# Design review: a minibinder against a YlxR family protein

The target is a YlxR family protein from Actinomycetaceae, possibly a single domain of it. The binder is a helical minibinder of 87 residues.

Target sequence: MVRTCVGCSRRALRADLIRVVVSKDGVCTVDPTSAQPGRGAWIHPDPTCIETARKRRAFQRALSCEDDIDAHMWDQLGQVASSRAHSALVE

Starting design: SPNLSMSPEEIKEMLRAIFGLRGKLPPEEIKQRIKEALLKILKQDDSEKVKKIAAMAYATLLNLIDDGAPESDLIKIVDNMVADLWQ

This is the structural model for those sequences.
Amino acid sequence: MVRTCVGCSRRALRADLIRVVVSKDGVCTVDPTSAQPGRGAWIHPDPTCIETARKRRAFQRALSCEDDIDAHMWDQLGQVASSRAHSALVE
Amino acid sequence: SPNLSMSPEEIKEMLRAIFGLRGKLPPEEIKQRIKEALLKILKQDDSEKVKKIAAMAYATLLNLIDDGAPESDLIKIVDNMVADLWQ
Repeated sequence: MVRTCVGCSRRALRADLIRVVVSKDGVCTVDPTSAQPGRGAWIHPDPTCIETARKRRAFQRALSCEDDIDAHMWDQLGQVASSRAHSALVE
Repeated sequence: SPNLSMSPEEIKEMLRAIFGLRGKLPPEEIKQRIKEALLKILKQDDSEKVKKIAAMAYATLLNLIDDGAPESDLIKIVDNMVADLWQ
């Protein structure tokens, strides 16, 4: 199953992407296991994709998140991305 | 600063040699050789700093290869990685 990365706009396997979901209150949060209900968007575990999504407000456009996504969400996304990249390198 | 027997120039040369094989080898073989090169670095210095820097460079290089990015973009990622390692 494939999804489009909101950072680079290319398709990738869902297993290679990180899911971000939006609550009914418009709060975007990282969904590391892809198990949370609701509408989601997908992004590569890659600093370039994350920075592009931040600058272009990709999650706000894709998920209708609140205009100011909490710094904690971006920090968590970076931590999950680093863990995923390390696992991909060493496995 | 890192505990590596390889110089910055040796690391750059190792990875640039792999990039020069693009178009001659399948993309999956290029990715595997990049993985093996970065694992060689981690075998010498497995500190959290080196792990993070190498892992993030790996993720970016793989995405650029999938994007069909020119060799110059790949070289820039390696140069940045090396600069970060010796910072």

The site spans the target's C-terminal stretch from S82 to E91, a patch around H44, D46 and P47, and the strand residue R10. Binder helix 2 gathers around target L89, while helix 3 runs from target H86 past D46 to R10.

All structures and binding outcomes here are predictions, with no experimental measurement behind them. Each candidate is made from and compared with the template, meaning the best design so far. Replacements are always in the binder, and they carry forward only when the candidate becomes the template.

## 1. T60->V and L62->A

With T60->V and L62->A, both in helix 3, the candidate is predicted to bind far more weakly. Binder T60 hydrogen-bonds to target D46, whereas L62 has no steady contact. Valine is similar in size to threonine but lacks the hydroxyl, which may deprive the carboxylate of a partner. No reliable binding pose emerges, and the smaller side chain at 62 could also contribute.

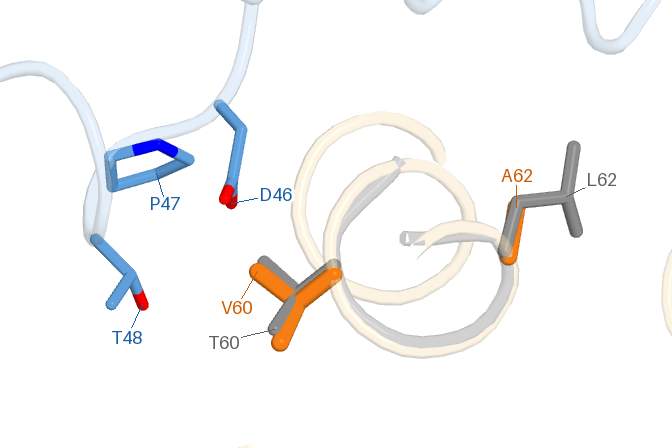
T60->V and L62->A are laid onto the template's pose near target D46, P47 and T48, with old side chains gray, new ones orange and target residues blue. Throughout, dashed lines are the polar contacts of just the one model drawn; only those that persist from model to model count as bonds in the text.

## 2. L39->F and D67->P

Predicted binding is reduced by L39->F in helix 2 and D67->P in helix 3. In the template, L39 rests against target L89 and V90, and D67 forms a salt bridge with target R10. Proline removes that charge and tends to disrupt helices, while phenylalanine may crowd its neighbours. The candidate's pose is too uncertain to confirm either idea.

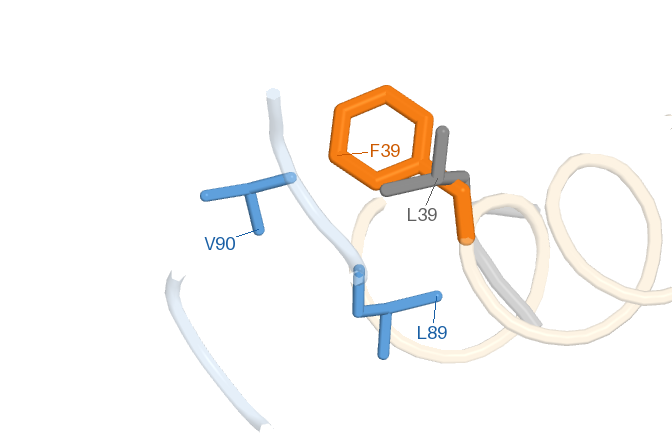
L39->F is shown beside target L89 and V90.

## 3. L39->Q and L62->A

Combining L39->Q with L62->A is predicted to diminish binding. Glutamine puts a polar amide where leucine meets the hydrophobic target residues L89 and V90, a likely mismatch. The candidate cannot be placed with confidence, and the share due to L62->A is unknown.

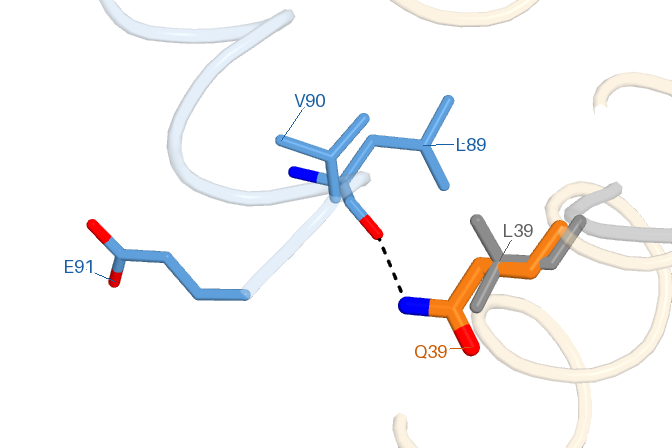
L39->Q appears with target L89, V90 and E91.

## 4. K35->Y and T60->H

After K35->Y and T60->H, predicted affinity falls sharply. Binder K35, in helix 2, lies against target L89 and hydrogen-bonds to the backbone of E91, a double role suited to its flexible stem and terminal amine. A rigid ring may not reproduce this, and histidine at 60 may be too bulky beside target D46. No dependable pose is found.

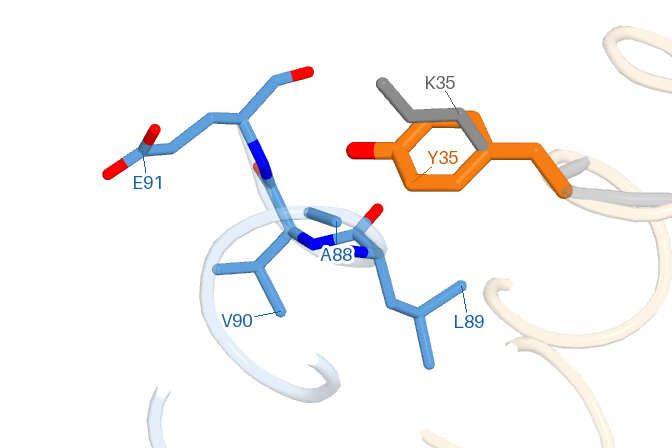
K35->Y is overlaid on the template's pose beside target A88 to E91.

## 5. K35->Y and K52->N

Pairing K35->Y with K52->N leaves predicted binding greatly reduced. Binder K52, in helix 3, only grazes target S82, so suspicion rests mainly on losing the hold of K35 on target L89 and E91. This remains an inference, since the replacements come together and the pose is unresolved.

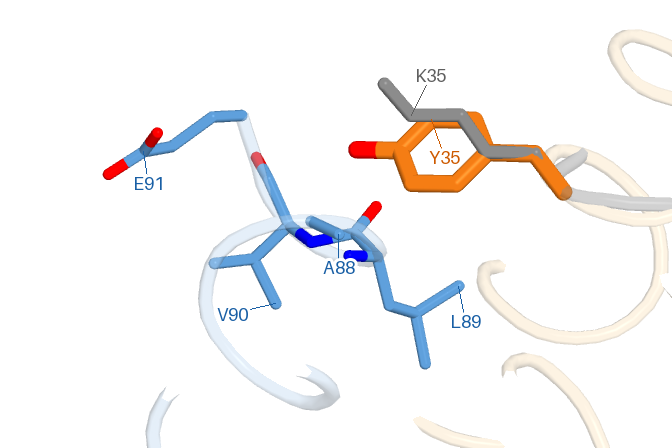
K35->Y is laid onto the template's pose near target A88, L89, V90 and E91.

## 6. K35->I and L42->I

The helix 2 replacements K35->I and L42->I are predicted to diminish binding severely. Both original residues press on target L89. Isoleucine is hydrophobic, but it branches close to the backbone and has no amine to offer target E91. With no convincing pose, the tentative lesson is that this patch needs shape and reach as well as hydrophobicity.

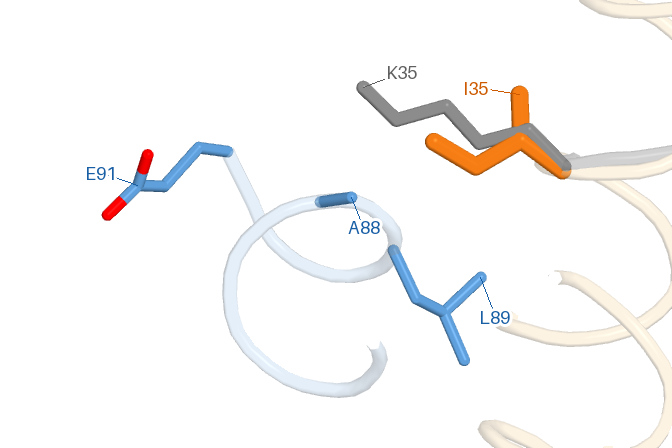
K35->I is overlaid on the template's pose with target A88, L89 and E91.

## 7. K51->Q and T60->S

With K51->Q and T60->S in helix 3, predicted affinity rises. Binder Q51 stays against target H86 and adds a hydrogen bond to it. S60 retains the hydrogen bond to target D46, consistent with a small hydroxyl side chain suiting this spot. Neither replacement can be credited alone, and both enter the new template.

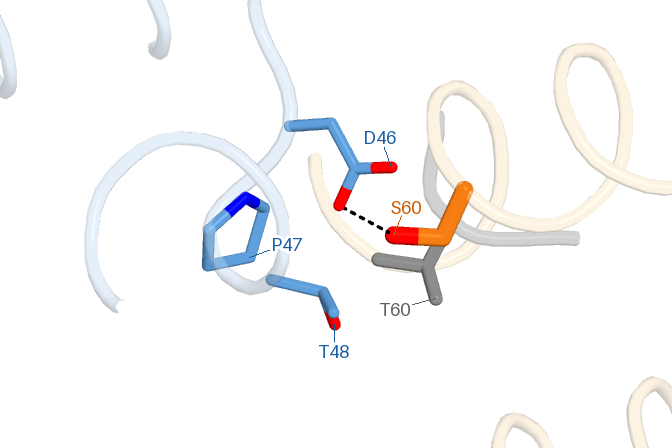
T60->S is shown with target D46, P47 and T48.

## 8. K52->S and D67->Y

Predicted binding is essentially unchanged by K52->S and D67->Y. Serine brushes target S82 just as lysine does. Binder Y67 gives up the salt bridge to target R10 but still lies against it, and it also reaches target H44 with packing and a hydrogen bond. These gains and losses may cancel. The template stays as it is.

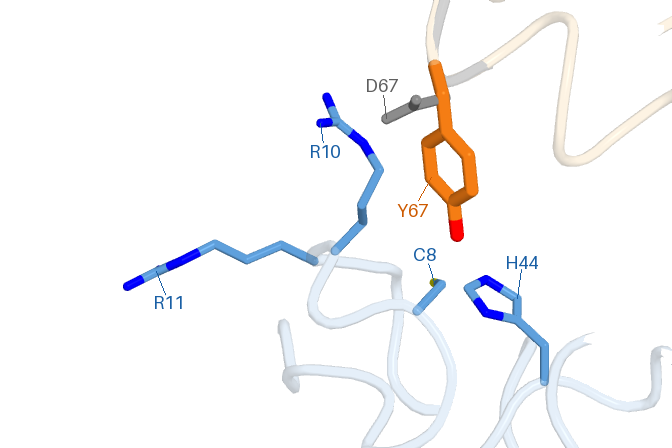
D67->Y appears among target C8, R10, R11 and H44.

## 9. K12->R, M56->G and D67->Y

Together, K12->R, M56->G and D67->Y are predicted to boost binding. Position 12, in helix 1, has no steady target contact with either side chain. In helix 3, M56 leans on target P47, A81 and S82, whereas glycine scarcely reaches P47. Y67 rests on target R10 without the salt bridge.

The contacts do not explain the gain, although removing methionine's bulk might let the helix settle better. This candidate becomes the template.

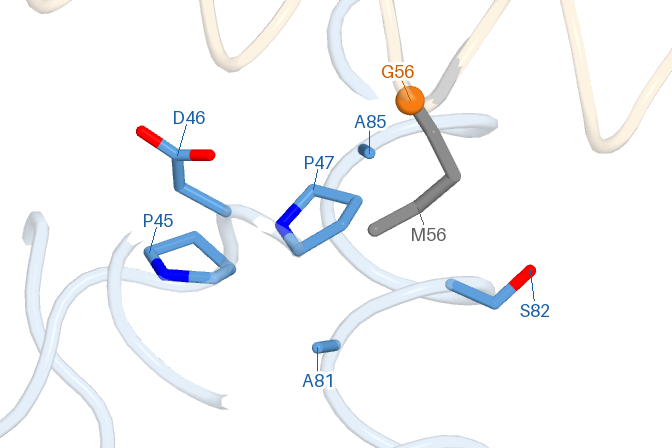
M56->G is shown with target P45 to P47, A81, S82 and A85.

## 10. E36->Q and Q51->K

The candidate carrying E36->Q and Q51->K is predicted to bind more tightly. Position 36, in helix 2, makes no lasting target contact before or after. The restored K51 remains against target H86 without glutamine's hydrogen bond, so that bond appears dispensable. Both replacements make the binder more positive, but the contacts give no clear cause for the improvement. Both are carried forward.

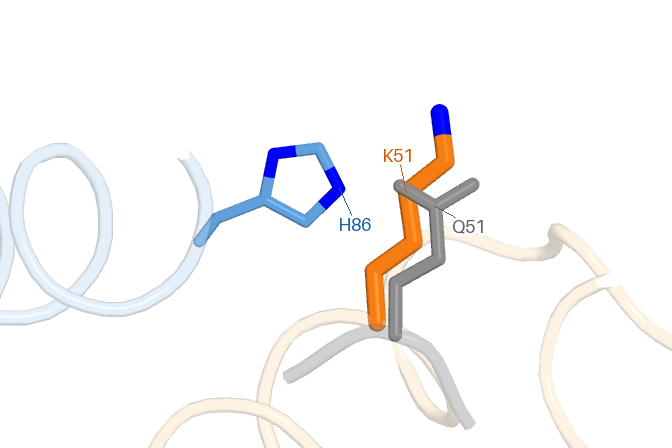
Q51->K is shown next to target H86.

## 11. A59->V and Y67->D

Predicted affinity falls with A59->V and Y67->D in helix 3. Binder A59 sits against target D46, and valine additionally touches A85, perhaps in a space too tight for it. D67 recovers the salt bridge with target R10 but loses the packing and hydrogen bond that Y67 makes with target H44 in this template. Either replacement could be responsible.

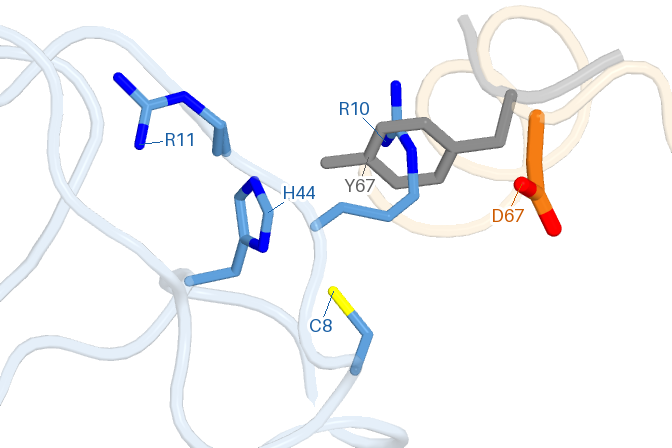
Y67->D appears with target C8, R10, R11 and H44.

## 12. L39->F, K51->L and N63->T

Introducing L39->F, K51->L and N63->T greatly reduces predicted binding. Binder N63, in helix 3, lies against target H44 and hydrogen-bonds to D46, and threonine may be too short to do both. The other replacements alter side chains that meet target L89, V90 and H86. No trustworthy pose results, and the loss cannot be assigned to one position.

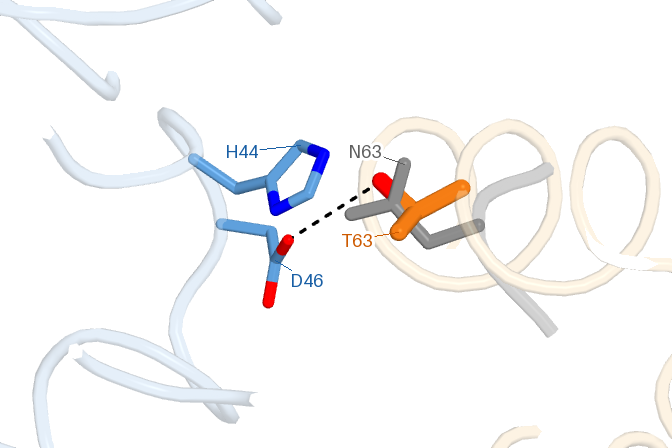
N63->T is shown beside target H44 and D46.

## 13. A54->P and A59->G

With A54->P and A59->G, the design is predicted to bind much more weakly. In the template, A54 only skims target L89, and A59 meets target D46. Proline and glycine both favor helices far less than alanine does, so a destabilized helix 3 is a plausible cause. The bound arrangement is uncertain.

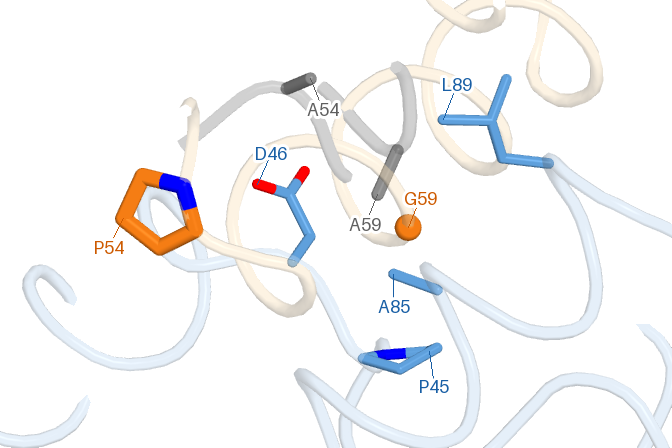
A59->G and A54->P are laid onto the template's pose near target P45, D46, A85 and L89.

## 14. L38->M and Y67->E

L38->M in helix 2 and Y67->E are predicted to diminish binding steeply. Methionine preserves the contact with target L89. Glutamate forms a salt bridge with target R10 but lets go of H44, and binder S60 also loses a hydrogen bond that it makes to target T48 in the template. As in candidate 11, charge pairing may not make up for the ring in this background, though methionine could share the blame.

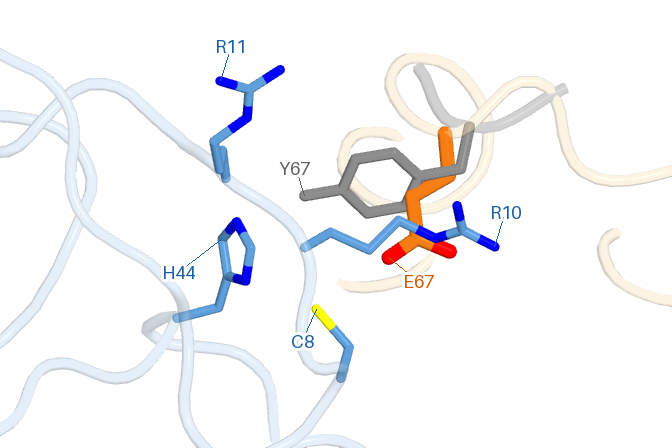
Y67->E is drawn with target C8, R10, R11 and H44.

## 15. L15->F, A55->S and Y58->L

Predicted affinity drops a long way with L15->F, A55->S and Y58->L. In helix 3, A55 nestles against target A85 and H86, and Y58 covers target A88 and L89. Serine adds polarity at a close contact, and leucine offers less surface than the ring. L15, in helix 1, has no steady target contact but could influence the fold. Without a credible pose, these remain possibilities.

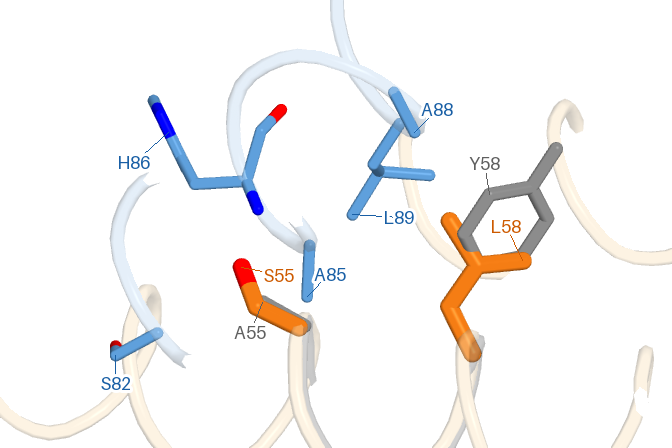
A55->S and Y58->L are overlaid on the template's pose with target S82, A85, H86, A88 and L89.

## 16. L42->V and Y58->F

After L42->V and Y58->F, predicted binding is strongly reduced. F58 still covers target A88 and L89, but the shorter V42 hardly reaches L89. Binder L38, K51 and A59 also lose their respective contacts with target L89, H86 and D46. This suggests that the whole interface shifts, whether from the shorter side chain, the missing hydroxyl or both.

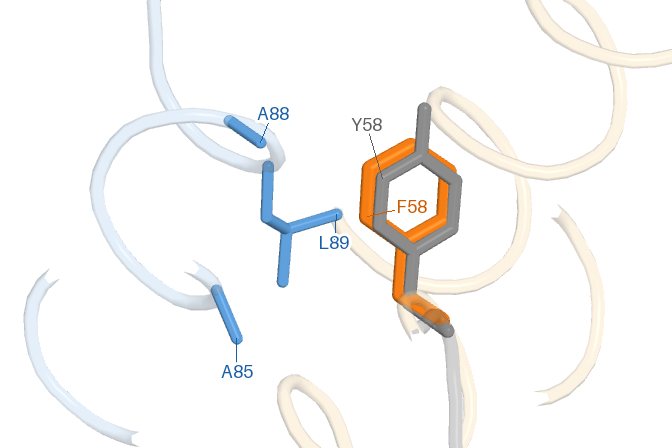
Y58->F appears beside target A85, A88 and L89.

## 17. A17->G and L62->M

Predicted binding is improved by A17->G in helix 1 and L62->M in helix 3. Neither position holds a steady target contact before or after, so direct contacts do not account for the result. An adjustment within the binder's own fold is one possibility. Both replacements join the template.

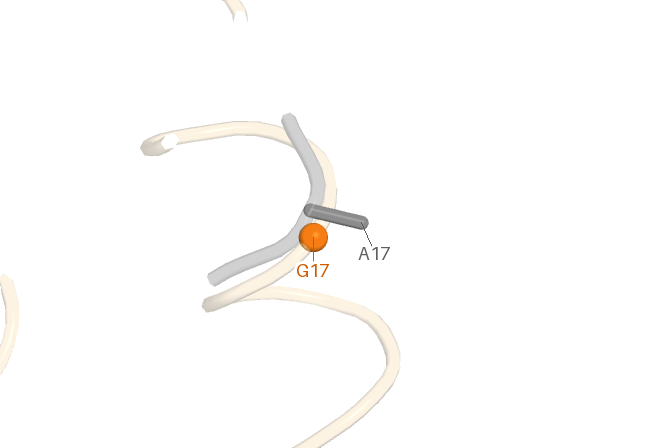
A17->G is shown with no target residue close enough to be drawn.

## 18. K35->W and A54->L

The candidate with K35->W and A54->L is predicted to bind far more weakly. Tryptophan replaces the lysine that spans target L89 and the E91 backbone, while leucine adds bulk where alanine just reaches L89. Crowding and loss of the hydrogen bond are both plausible, but no well-defined pose is available to check them. The template is retained.

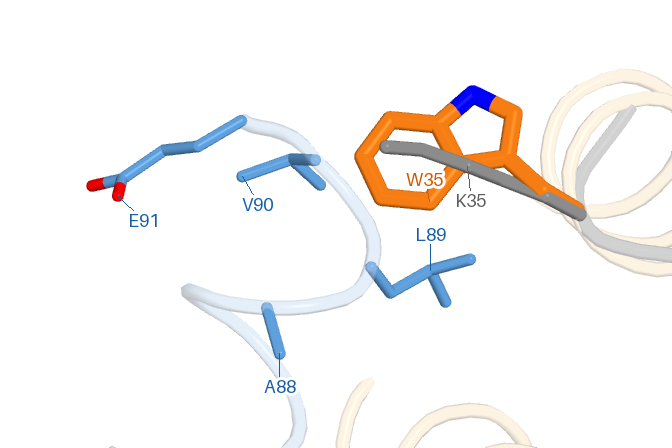
K35->W is laid onto the template's pose beside target A88 to E91.

## The final design

The best design overall is candidate 17, which is predicted to bind far more tightly than the starting design and has a confidently modelled interface. It carries K12->R, A17->G, E36->Q, M56->G, T60->S, L62->M and D67->Y, with position 51 back at lysine.

Final sequence: SPNLSMSPEEIREMLRGIFGLRGKLPPEEIKQRIKQALLKILKQDDSEKVKKIAAGAYASLMNLIDYGAPESDLIKIVDNMVADLWQ

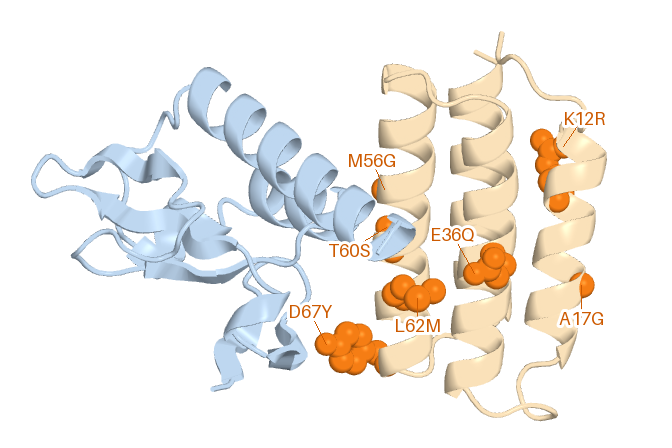
The whole final complex is shown with the target pale blue, the binder pale orange and the side chains that differ from the start as orange spheres.

## What this target wants from a binder

The predictions favor a close-fitting hydrophobic cradle for target L89, built from binder L38, L39, L42, Y58 and the stem of K35, which also hydrogen-bonds to the target's E91 backbone. Next to it, binder K51 rests on target H86, and the small A55 fits against A85 and H86.

Around target D46, they favor compact side chains with well-placed polar groups. Binder G56 leaves room, A59 sits against D46, S60 hydrogen-bonds to D46 and T48, and N63 bonds to D46 while touching H44. At binder position 67, the best designs carry a tyrosine against target R10, hydrogen-bonded to the R11 backbone in the final model, although its first appearance brings no net gain.

Because replacements always come in groups, each single-position preference is an inference. Within that limit, the predictions argue against aromatic or branched residues at 35, reshaping the leucines and tyrosine around target L89, removing the hydroxyl at 60, returning an acid to 67 in the later templates, and placing proline in helix 3.